# Shaping a minibinder for a cold-shock domain protein

The surface this binder covers is a set of strands and flanking loops on a CSD (cold-shock domain) containing protein from Rhodospirillales. The binder is a helical miniprotein of 72 residues.

Target sequence: MSDYQGDGGDVREVRGKIKWFRADKGYGFVTPADGSSDVFLHISALKDAGLQDAPEGSSIHCEVGQGRKGIQVLRIISLDTSTATARPPRRPSMPPRMSDH

Starting binder: SNYSAEAAAAIMNGLVFMYELYRKKGVPVEEMSPREIVRLILKEDPDLARFVRENGFSFDDAVSMIEQYLRQ

Here is the predicted structure of the unmutated complex.
């Protein structure tokens, strides 16, 4: 029983967004678009796809399946960072953020 | 304020991943209490700590998840 890599019956295609990913820790989560529970994302899946990071808010298309410790991303089909949550520049130039909106 | 079994499973995956990572790196997690373990994990991983809180789970809930894992 070593079909962790998705033997058809346990593998699902998921579209969603990166909730967050910590490259320094090697994991994060995906929030599926259909409202199902967040899915664990290990850095190995990113590396297999030639990626180094998964910015928060990026759109992801992936295969998800049952591992020994729960459901997780098995393979990344695509990652679109154009939808990533923008991070304002964080220069210490005293931005007046209170008046932003 | 509500939580789901799926959210609890996702949190447990994160906690167990960090526990095993520390164990592989030689941190003496096997000699630490579950409370000490969770305190270490959530201190060193503020994103996971926020995820726990956002889903309505307490520190004690996270401790219980680690206790459950270690009993297996």
């Amino acid at each position: 029983m070593s079909d962790y890599q998705g033997d058809g019956g346990d593998v699902r295609e998921v579209r969603g967004k990166i909730k967050w990913f910590r490259a320094d820790k090697g994991y994060g989560f995906v929030t599926p678009a259909d409202g199902s529970s967040d899915v664990f994302l290990h850095i190995s899946a990113l590396k297999d796809a030639g990626l180094q990071d998964a910015p928060e808010g990026s759109s992801i298309h992936c295969e998800v399946g049952q591992g020994r410790k729960g459901i997780q991303v098995l393979r990344i089909i695509s990652l679109d960072t154009s939808t990533a949550t923008a991070r304002p520049p964080r220069r210490p130039s005293m931005p007046p953020r209170m008046s932003d909106h | 304020s509500n939580y789901s079994a799926e959210a609890a499973a996702a949190i447990m995956n994160g906690l167990v991943f960090m526990y095993e990572l520390y164990r592989k790196k030689g941190v003496p997690v096997e000699e630490m209490s579950p409370r000490e373990i969770v305190r270490l994990i959530l201190k060193e991983d503020p994103d996971l700590a926020r995820f726990v809180r956002e889903n309505g789970f307490s520190f004690d809930d996270a401790v219980s998840m680690i206790e459950q894992y270690l009993r297996q």

All structures and outcomes here come from a predictive model, and real binding may differ. Each candidate makes a few replacements in the template, meaning the best design so far. Replacements always refer to binder residues, and because they come in groups, their individual effects remain inferences.

## Candidate 1: N13Q, F17N, L21Y

All three positions lie on helix 1 of the starting binder, which has no dependable placement on the target and so no contacts to compare. How would binding shift with these replacements?

It is predicted to strengthen greatly, and this candidate becomes the template. Q13 rests against the target's F40, K69 and G70, and hydrogen bonds to Q72 and the backbone of I71. N17 hydrogen bonds to the backbone of the target's K25 and lies against Y27 and F40, while Y21 leans on K25. Amides can both donate and accept hydrogen bonds, which plausibly helps fix the helix in one position.

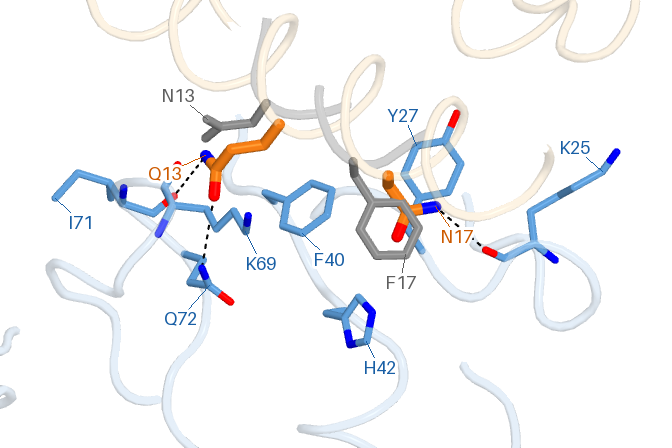
F17N and N13Q near the target's K25, Y27, F40, I71 and Q72, with old side chains gray, new ones orange and target residues blue. Throughout, dashed lines are the polar contacts of just the one model drawn; the description keeps to bonds found in a majority of the models.

## Candidate 2: M18F, Y22P

On helix 1, M18 lies against the target's K25 and Y27, and Y22 grazes K25. Do these replacements undermine what the template does well?

Yes, predicted binding falls sharply, and the model can no longer place the binder reliably. Proline may disrupt the helix, and a rigid phenylalanine may fit poorly where flexible methionine sat.

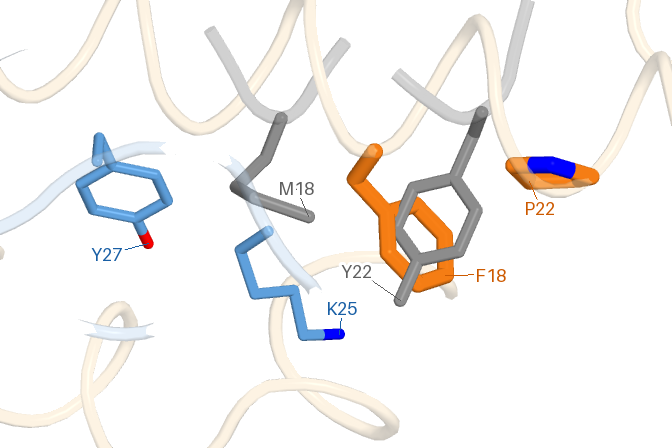
M18F and Y22P beside the target's K25 and Y27.

## Candidate 3: S4D, A10M, Y69S

A10 on helix 1 sits against the target's F29. Loop residue S4 brushes the target's S37, and the binder's Y69, on helix 4, brushes the target's K69. If these replacements were made, would binding suffer?

Yes, severely, by the model's estimate. D4 and S69 make no lasting contact, while M10 reaches the target's F29, V39, F40 and I71. Touching more residues need not mean fitting better: the longer side chain may crowd the interface.

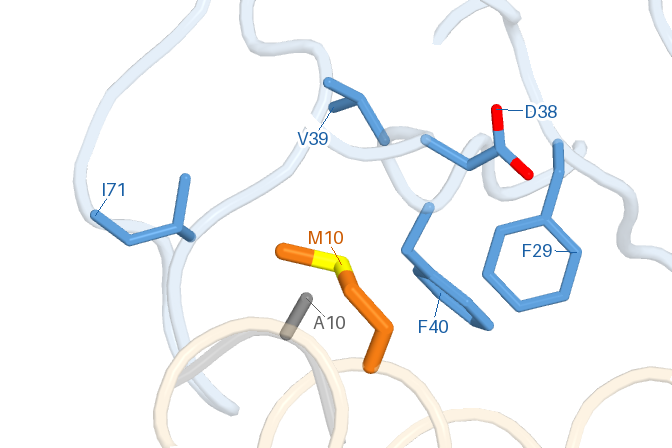
A10M among the target's F29, V39, F40 and I71.

## Candidate 4: E6R, A7D, D47N

On helix 1, E6 hydrogen bonds to the target's S37 and A7 skims it. D47 on helix 3 lies against the target's W20. Are these replacements bad news for binding?

Yes, predicted binding drops steeply and no clear pose remains. Each replacement alters charge. Neutralizing D47 near the target's positive R22 is one possible cause.

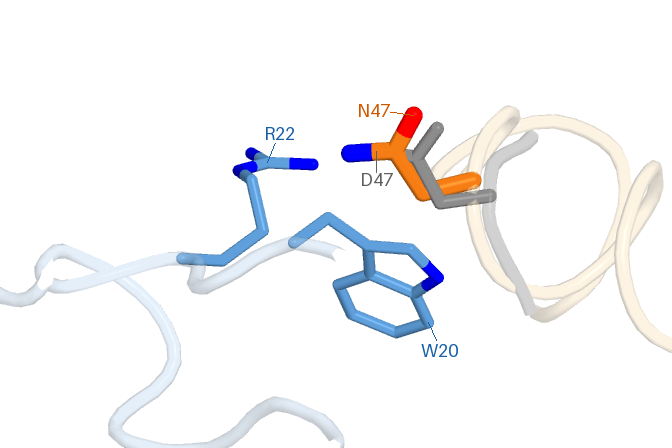
D47N near the target's W20 and R22.

## Candidate 5: Q13M, M18A

Q13 hydrogen bonds to the target's I71 and Q72, and M18 covers K25 and Y27. Are these helix 1 replacements likely to hurt the interaction?

Yes, they are expected to hurt it badly. M13 occupies much the same site but makes neither hydrogen bond, and A18 only grazes the target's Y27. The binder's N17 gains a hydrogen bond to the target's H42, but A10 loses F29. Giving up both polar anchoring and nonpolar coverage probably outweighs that gain.

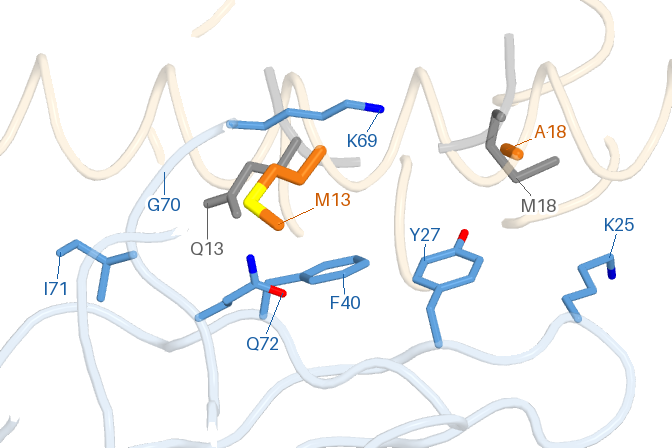
Q13M and M18A with the target's K25, Y27, F40, I71 and Q72.

## Candidate 6: V16A, N17Q

On helix 1, V16 lightly touches the target's K69. N17 bonds to the backbone of the target's K25 and meets Y27 and F40. How would binding shift with this pair?

It would probably stay about level, and the template is kept. A16 loses its contact, while Q17 preserves those of asparagine and adds a hydrogen bond to the target's H42. Position 17 appears to accept either amide, though a gain there could be masking a loss at 16.

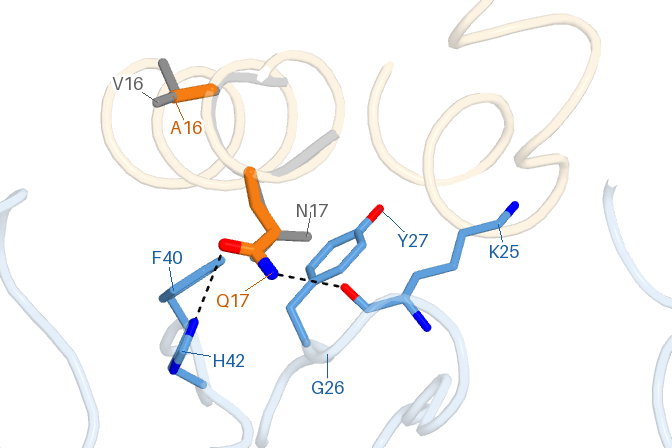
N17Q and V16A near the target's K25, Y27, F40 and H42, with the old binder laid onto the new pose.

## Candidate 7: M12Y, Y22L, K24R

On the binder's helix 1, M12 and K24 have no consistent target contact, and Y22 just reaches the target's K25. Do these replacements undermine the template?

No, they improve predicted binding, and this candidate becomes the template. Y12 brushes the target's K69, R24 brushes K25, and L22 makes no lasting contact. The binder's D45 now also settles against the target's K25. Such light contacts do not clearly explain the gain, which may come from a steadier helix.

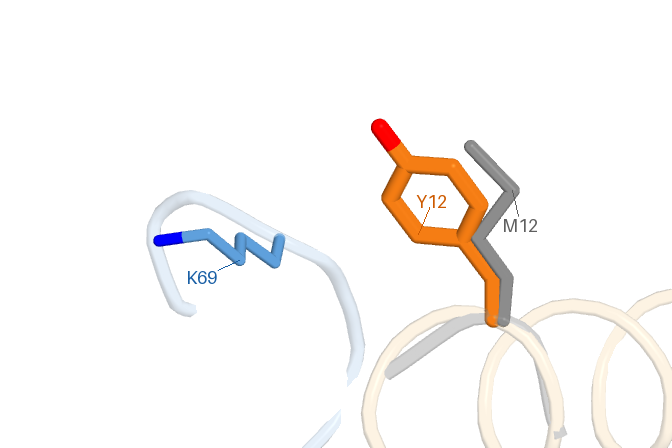
M12Y beside the target's K69.

## Candidate 8: A10D, V16N, Y21R

Along helix 1 of the template, A10 meets the target's F29, V16 meets K69, and Y21 meets K25. If these replacements were made, would binding suffer?

Yes, the model predicts a large loss and finds no settled pose. Aspartate would put a charge against an aromatic ring, and arginine would face a positive lysine. Either could be costly.

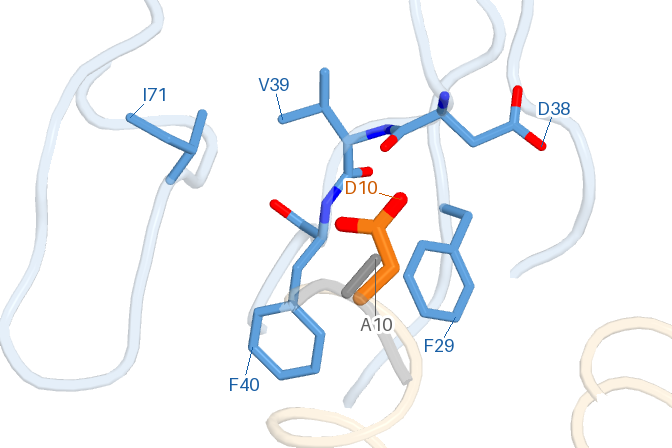
A10D near the target's F29, F40 and I71, with the variant laid onto the earlier pose.

## Candidate 9: A10D, F51Y, E54Q

A10 touches the target's F29. On helix 3, F51 nestles against the target's K19, F29 and D38, and E54 forms a salt bridge with K19. Does this set spell trouble for binding?

Yes, predicted binding is far weaker and the placement becomes uncertain. Both binder residues that meet the target's F29 turn more polar, and glutamine cannot keep the salt bridge. Any of these could contribute.

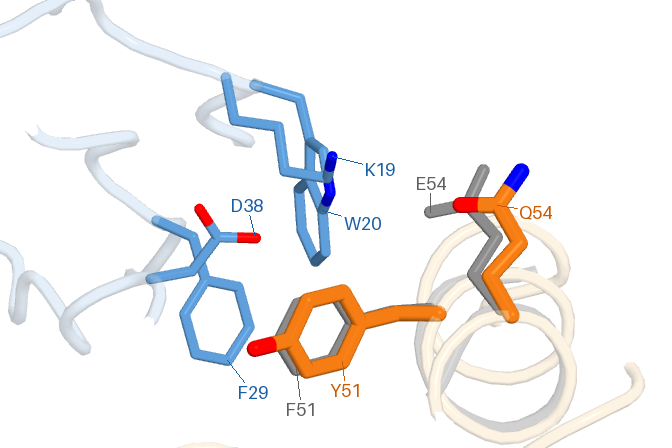
F51Y and E54Q near the target's K19, W20, F29 and D38, with the variant laid onto the earlier pose.

## Candidate 10: G14Y, L48K

G14 on helix 1 skims the target's Y27 and F40, while L48 on helix 3 skims W20 and Y27. Would you expect these replacements to hurt the interaction?

Yes, the expected damage is large, with no reliable pose left. A light contact need not mean spare room: tyrosine may not fit where glycine sat, and lysine brings a charge to an aromatic patch.

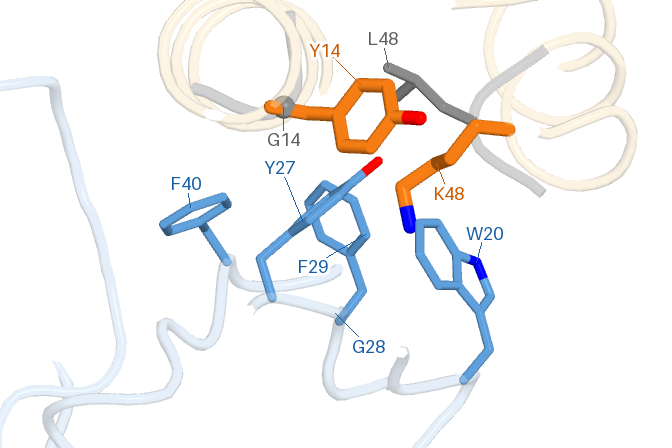
G14Y and L48K near the target's W20, Y27 and F40, with the variant laid onto the earlier pose.

## Candidate 11: A10Y, Q13W, L48M

A10 rests on the target's F29, Q13 bonds to I71 and Q72, and L48 lightly meets W20 and Y27. How would binding shift with these replacements?

It would likely weaken greatly, and the model cannot settle on a pose. Two large rings one turn apart probably hold helix 1 away from the target, and tryptophan cannot copy glutamine's hydrogen bonding. The effect of the milder L48M is unknown.

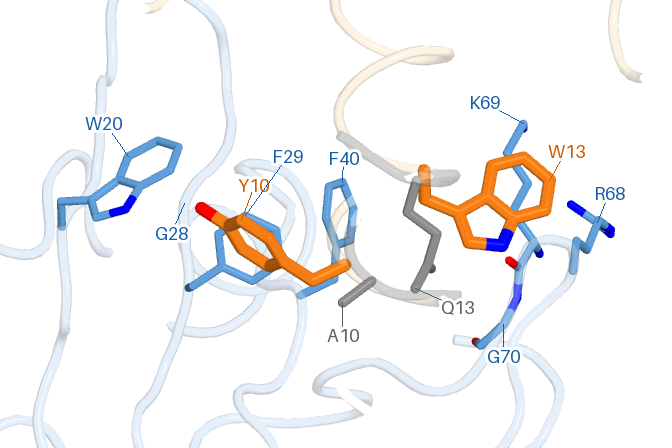
Q13W and A10Y near the target's F29, F40 and K69, with the variant laid onto the earlier pose.

## Candidate 12: N17D, D47N

N17 bonds to the backbone of the target's K25. In the current template, D47 touches the target's W20 and forms a salt bridge with R22. Does swapping amide and acid at these sites undermine the template?

Yes, predicted binding collapses, along with any clear placement. Shapes hardly change, which points to chemistry: D17 lacks a side-chain donor for a backbone carbonyl, and N47 lacks the charge for a salt bridge.

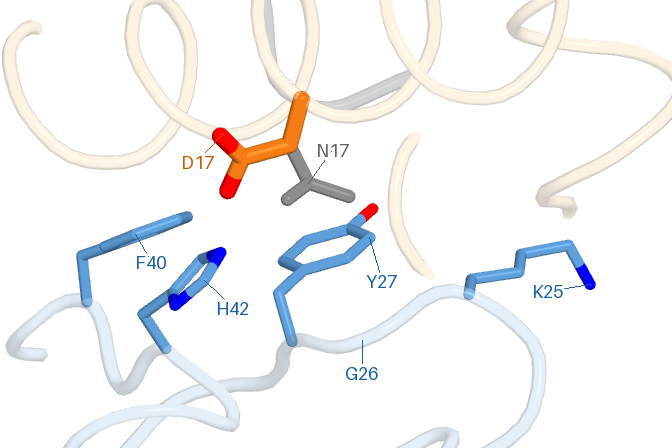
N17D near the target's K25, Y27 and F40, with the variant laid onto the earlier pose.

## Candidate 13: D47N, F51H

These helix 3 residues sit one turn apart, D47 at the target's W20 and R22, and F51 at K19, F29 and D38. If both were replaced, would binding suffer?

Yes, heavily, according to the prediction, and no dependable pose emerges. Helix 3 probably loses its hold when a charge pair is removed and a hydrophobic ring becomes smaller and more polar.

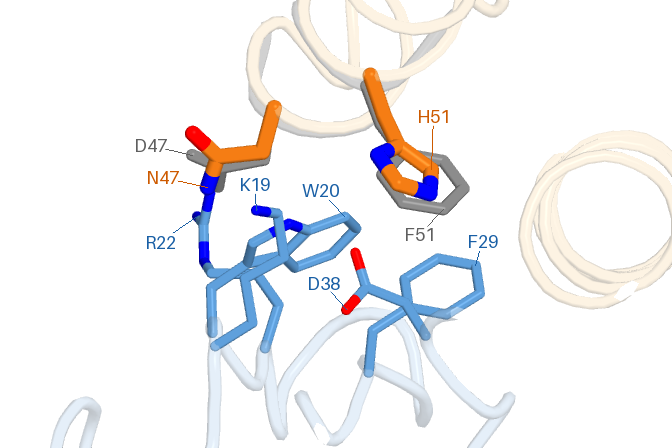
F51H and D47N near the target's K19, W20, R22 and F29, with the variant laid onto the earlier pose.

## Candidate 14: A10S, D45L

A10 meets the target's F29. D45, in the loop before helix 3, lies against the target's K25 and hydrogen bonds to Y27. Is this pair bad news for binding?

Yes, modelled binding falls a long way and the pose is unresolved. Leucine can neither keep that hydrogen bond nor complement lysine's charge. Serine, though small, may also suit the F29 ring less well than alanine.

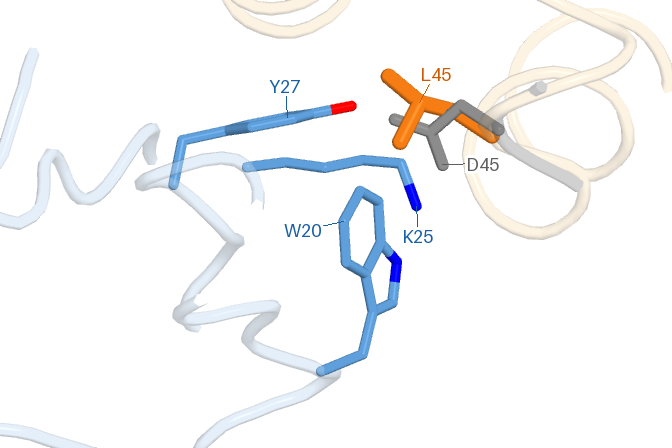
D45L near the target's W20, K25 and Y27, with the variant laid onto the earlier pose.

## Candidate 15: Y21R, E44L, L48E

Y21 leans on the target's K25, and E44 on helix 2 makes a backbone hydrogen bond with that same lysine. L48 grazes the target's W20 and Y27. Are these replacements likely to hurt the interaction?

Yes, the predicted loss is large, and the binder finds no consistent position. Adding a positive charge and removing a negative one probably makes the surroundings of the target's K25 less welcoming. Glutamate may also sit poorly beside the aromatic rings.

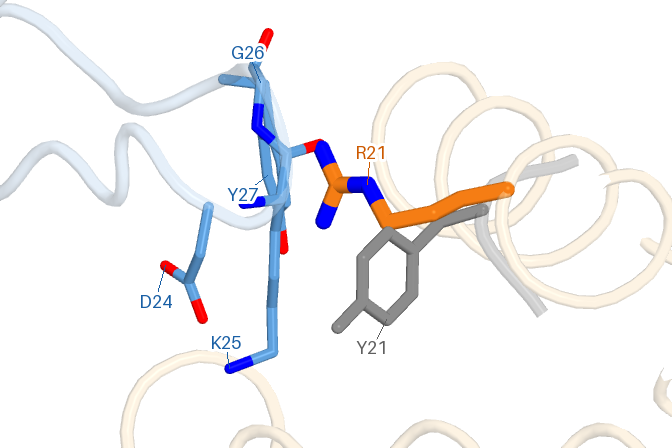
Y21R near the target's D24, K25 and Y27, with the variant laid onto the earlier pose.

## Candidate 16: Q13I, N17L, Y21E

Q13 and N17 hydrogen bond to the target's I71, Q72 and K25, and Y21 rests on K25. How would binding shift with this stripe of helix 1 replaced?

It would likely become much weaker, with no trustworthy pose. Isoleucine and leucine cannot form side-chain hydrogen bonds, which suggests that hydrophobic contact alone is not enough here. Any attraction between E21 and the target's K25 fails to compensate.

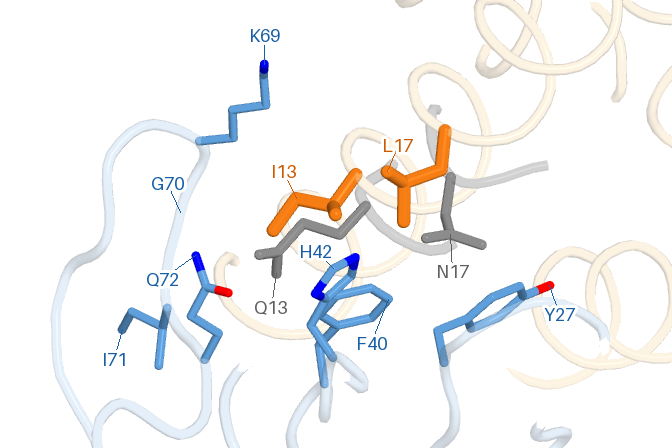
Q13I and N17L near the target's Y27, F40, I71 and Q72.

## Candidate 17: S4T, Q13Y, F51R

S4 brushes the target's S37, Q13 bonds to I71 and Q72, and F51 lies against K19, F29 and D38. Do these replacements undermine the template?

Yes, predicted binding is far poorer and the placement is in doubt. Tyrosine is probably too bulky to reproduce glutamine's bonds, while arginine removes a hydrophobic ring and puts a positive charge near the target's K19.

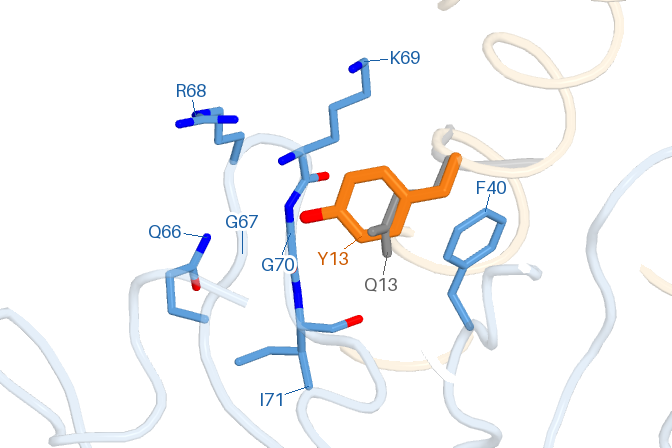
Q13Y near the target's F40, K69, G70 and I71, with the variant laid onto the earlier pose.

## Candidate 18: M18E, F51H

M18 covers the target's K25 and Y27, and F51 covers K19, F29 and D38. If these replacements were made, would binding suffer?

Yes, it is predicted to suffer greatly. Yet E18 forms a salt bridge with the target's K25 and a hydrogen bond to Y27, while H51 hydrogen bonds to K19 and D38 and still touches F29. Elsewhere, the binder's E6 pairs with the target's R12 and L48 meets F29, but V16 loses K69 and D45 no longer lies against K25. Polar groups must shed water to make such bonds, so they may not repay the lost hydrophobic contact.

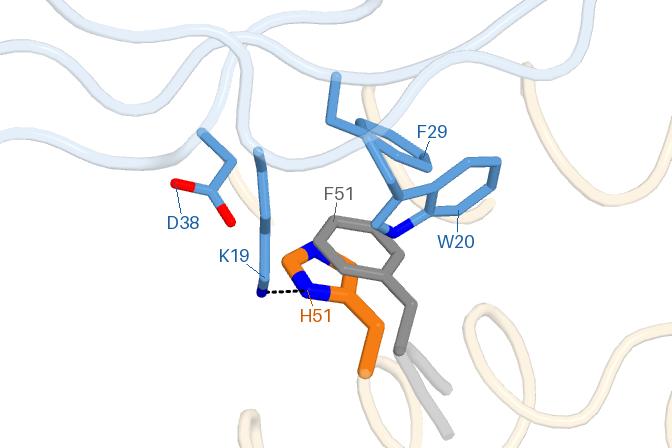
F51H among the target's K19, W20, F29 and D38.

## Candidate 19: E6P, I11V

Early in helix 1, E6 touches and hydrogen bonds to the target's S37, while I11 has no persistent target contact. Is this pair bad news for binding?

No, predicted binding rises, and both replacements are kept. P6 only grazes the target's S37 and V11 stays off the target, but the binder's F51 now also meets the target's W20. Proline is often tolerated in a helix's first turn, and a subtle change in the binder's own packing may explain the added contact.

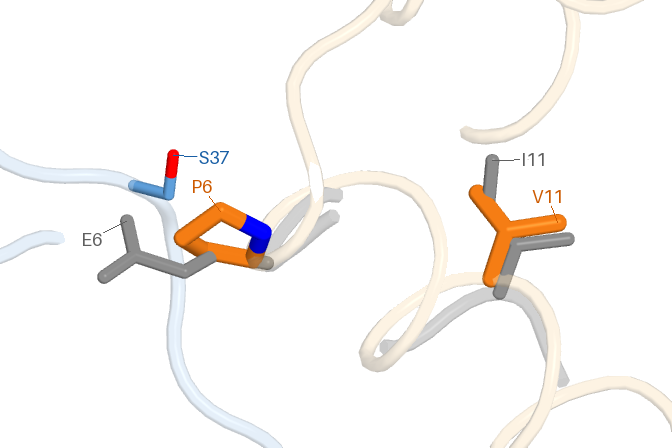
E6P and I11V with the target's S37.

## What this target wants from a binder

Candidate 19 is the best design overall, with a confidently modelled interface and far better predicted binding than the start. It carries E6P, I11V, M12Y, N13Q, F17N, L21Y, Y22L and K24R.

Final binder: SNYSAPAAAAVYQGLVNMYEYLRRKGVPVEEMSPREIVRLILKEDPDLARFVRENGFSFDDAVSMIEQYLRQ

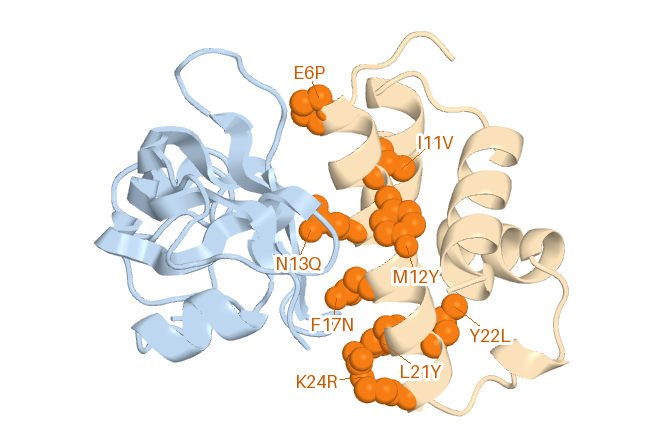
The final complex, with the target pale blue, the binder pale orange and side chains that differ from the start shown as orange spheres.

On helix 1, the predictions favor glutamine at 13, bonding to the target's I71 and Q72, and a neutral amide at 17, bonding to the backbone of K25. They favor little bulk at A10 and G14, close to the target's aromatic rings. M18 and Y21 provide uncharged cover for the target's K25, with M18 also meeting Y27, and V16 rests on K69.

Around helix 3, they favor acids at 45, 47 and 54, facing the target's K25 and Y27, R22, and K19 respectively. Between these they favor hydrophobic side chains: L48, and F51 against the target's W20 and F29.

The predictions argue against bulk or polarity at 10, loss of the amides at 13 and 17, polar or charged substitutes at 18, 48 and 51, charge at 21, proline at 22, and removal of those three acids. Since no replacement was tested alone, these are patterns across groups. Both later gains came from positions at or beyond the edge of the interface, with its central residues left intact.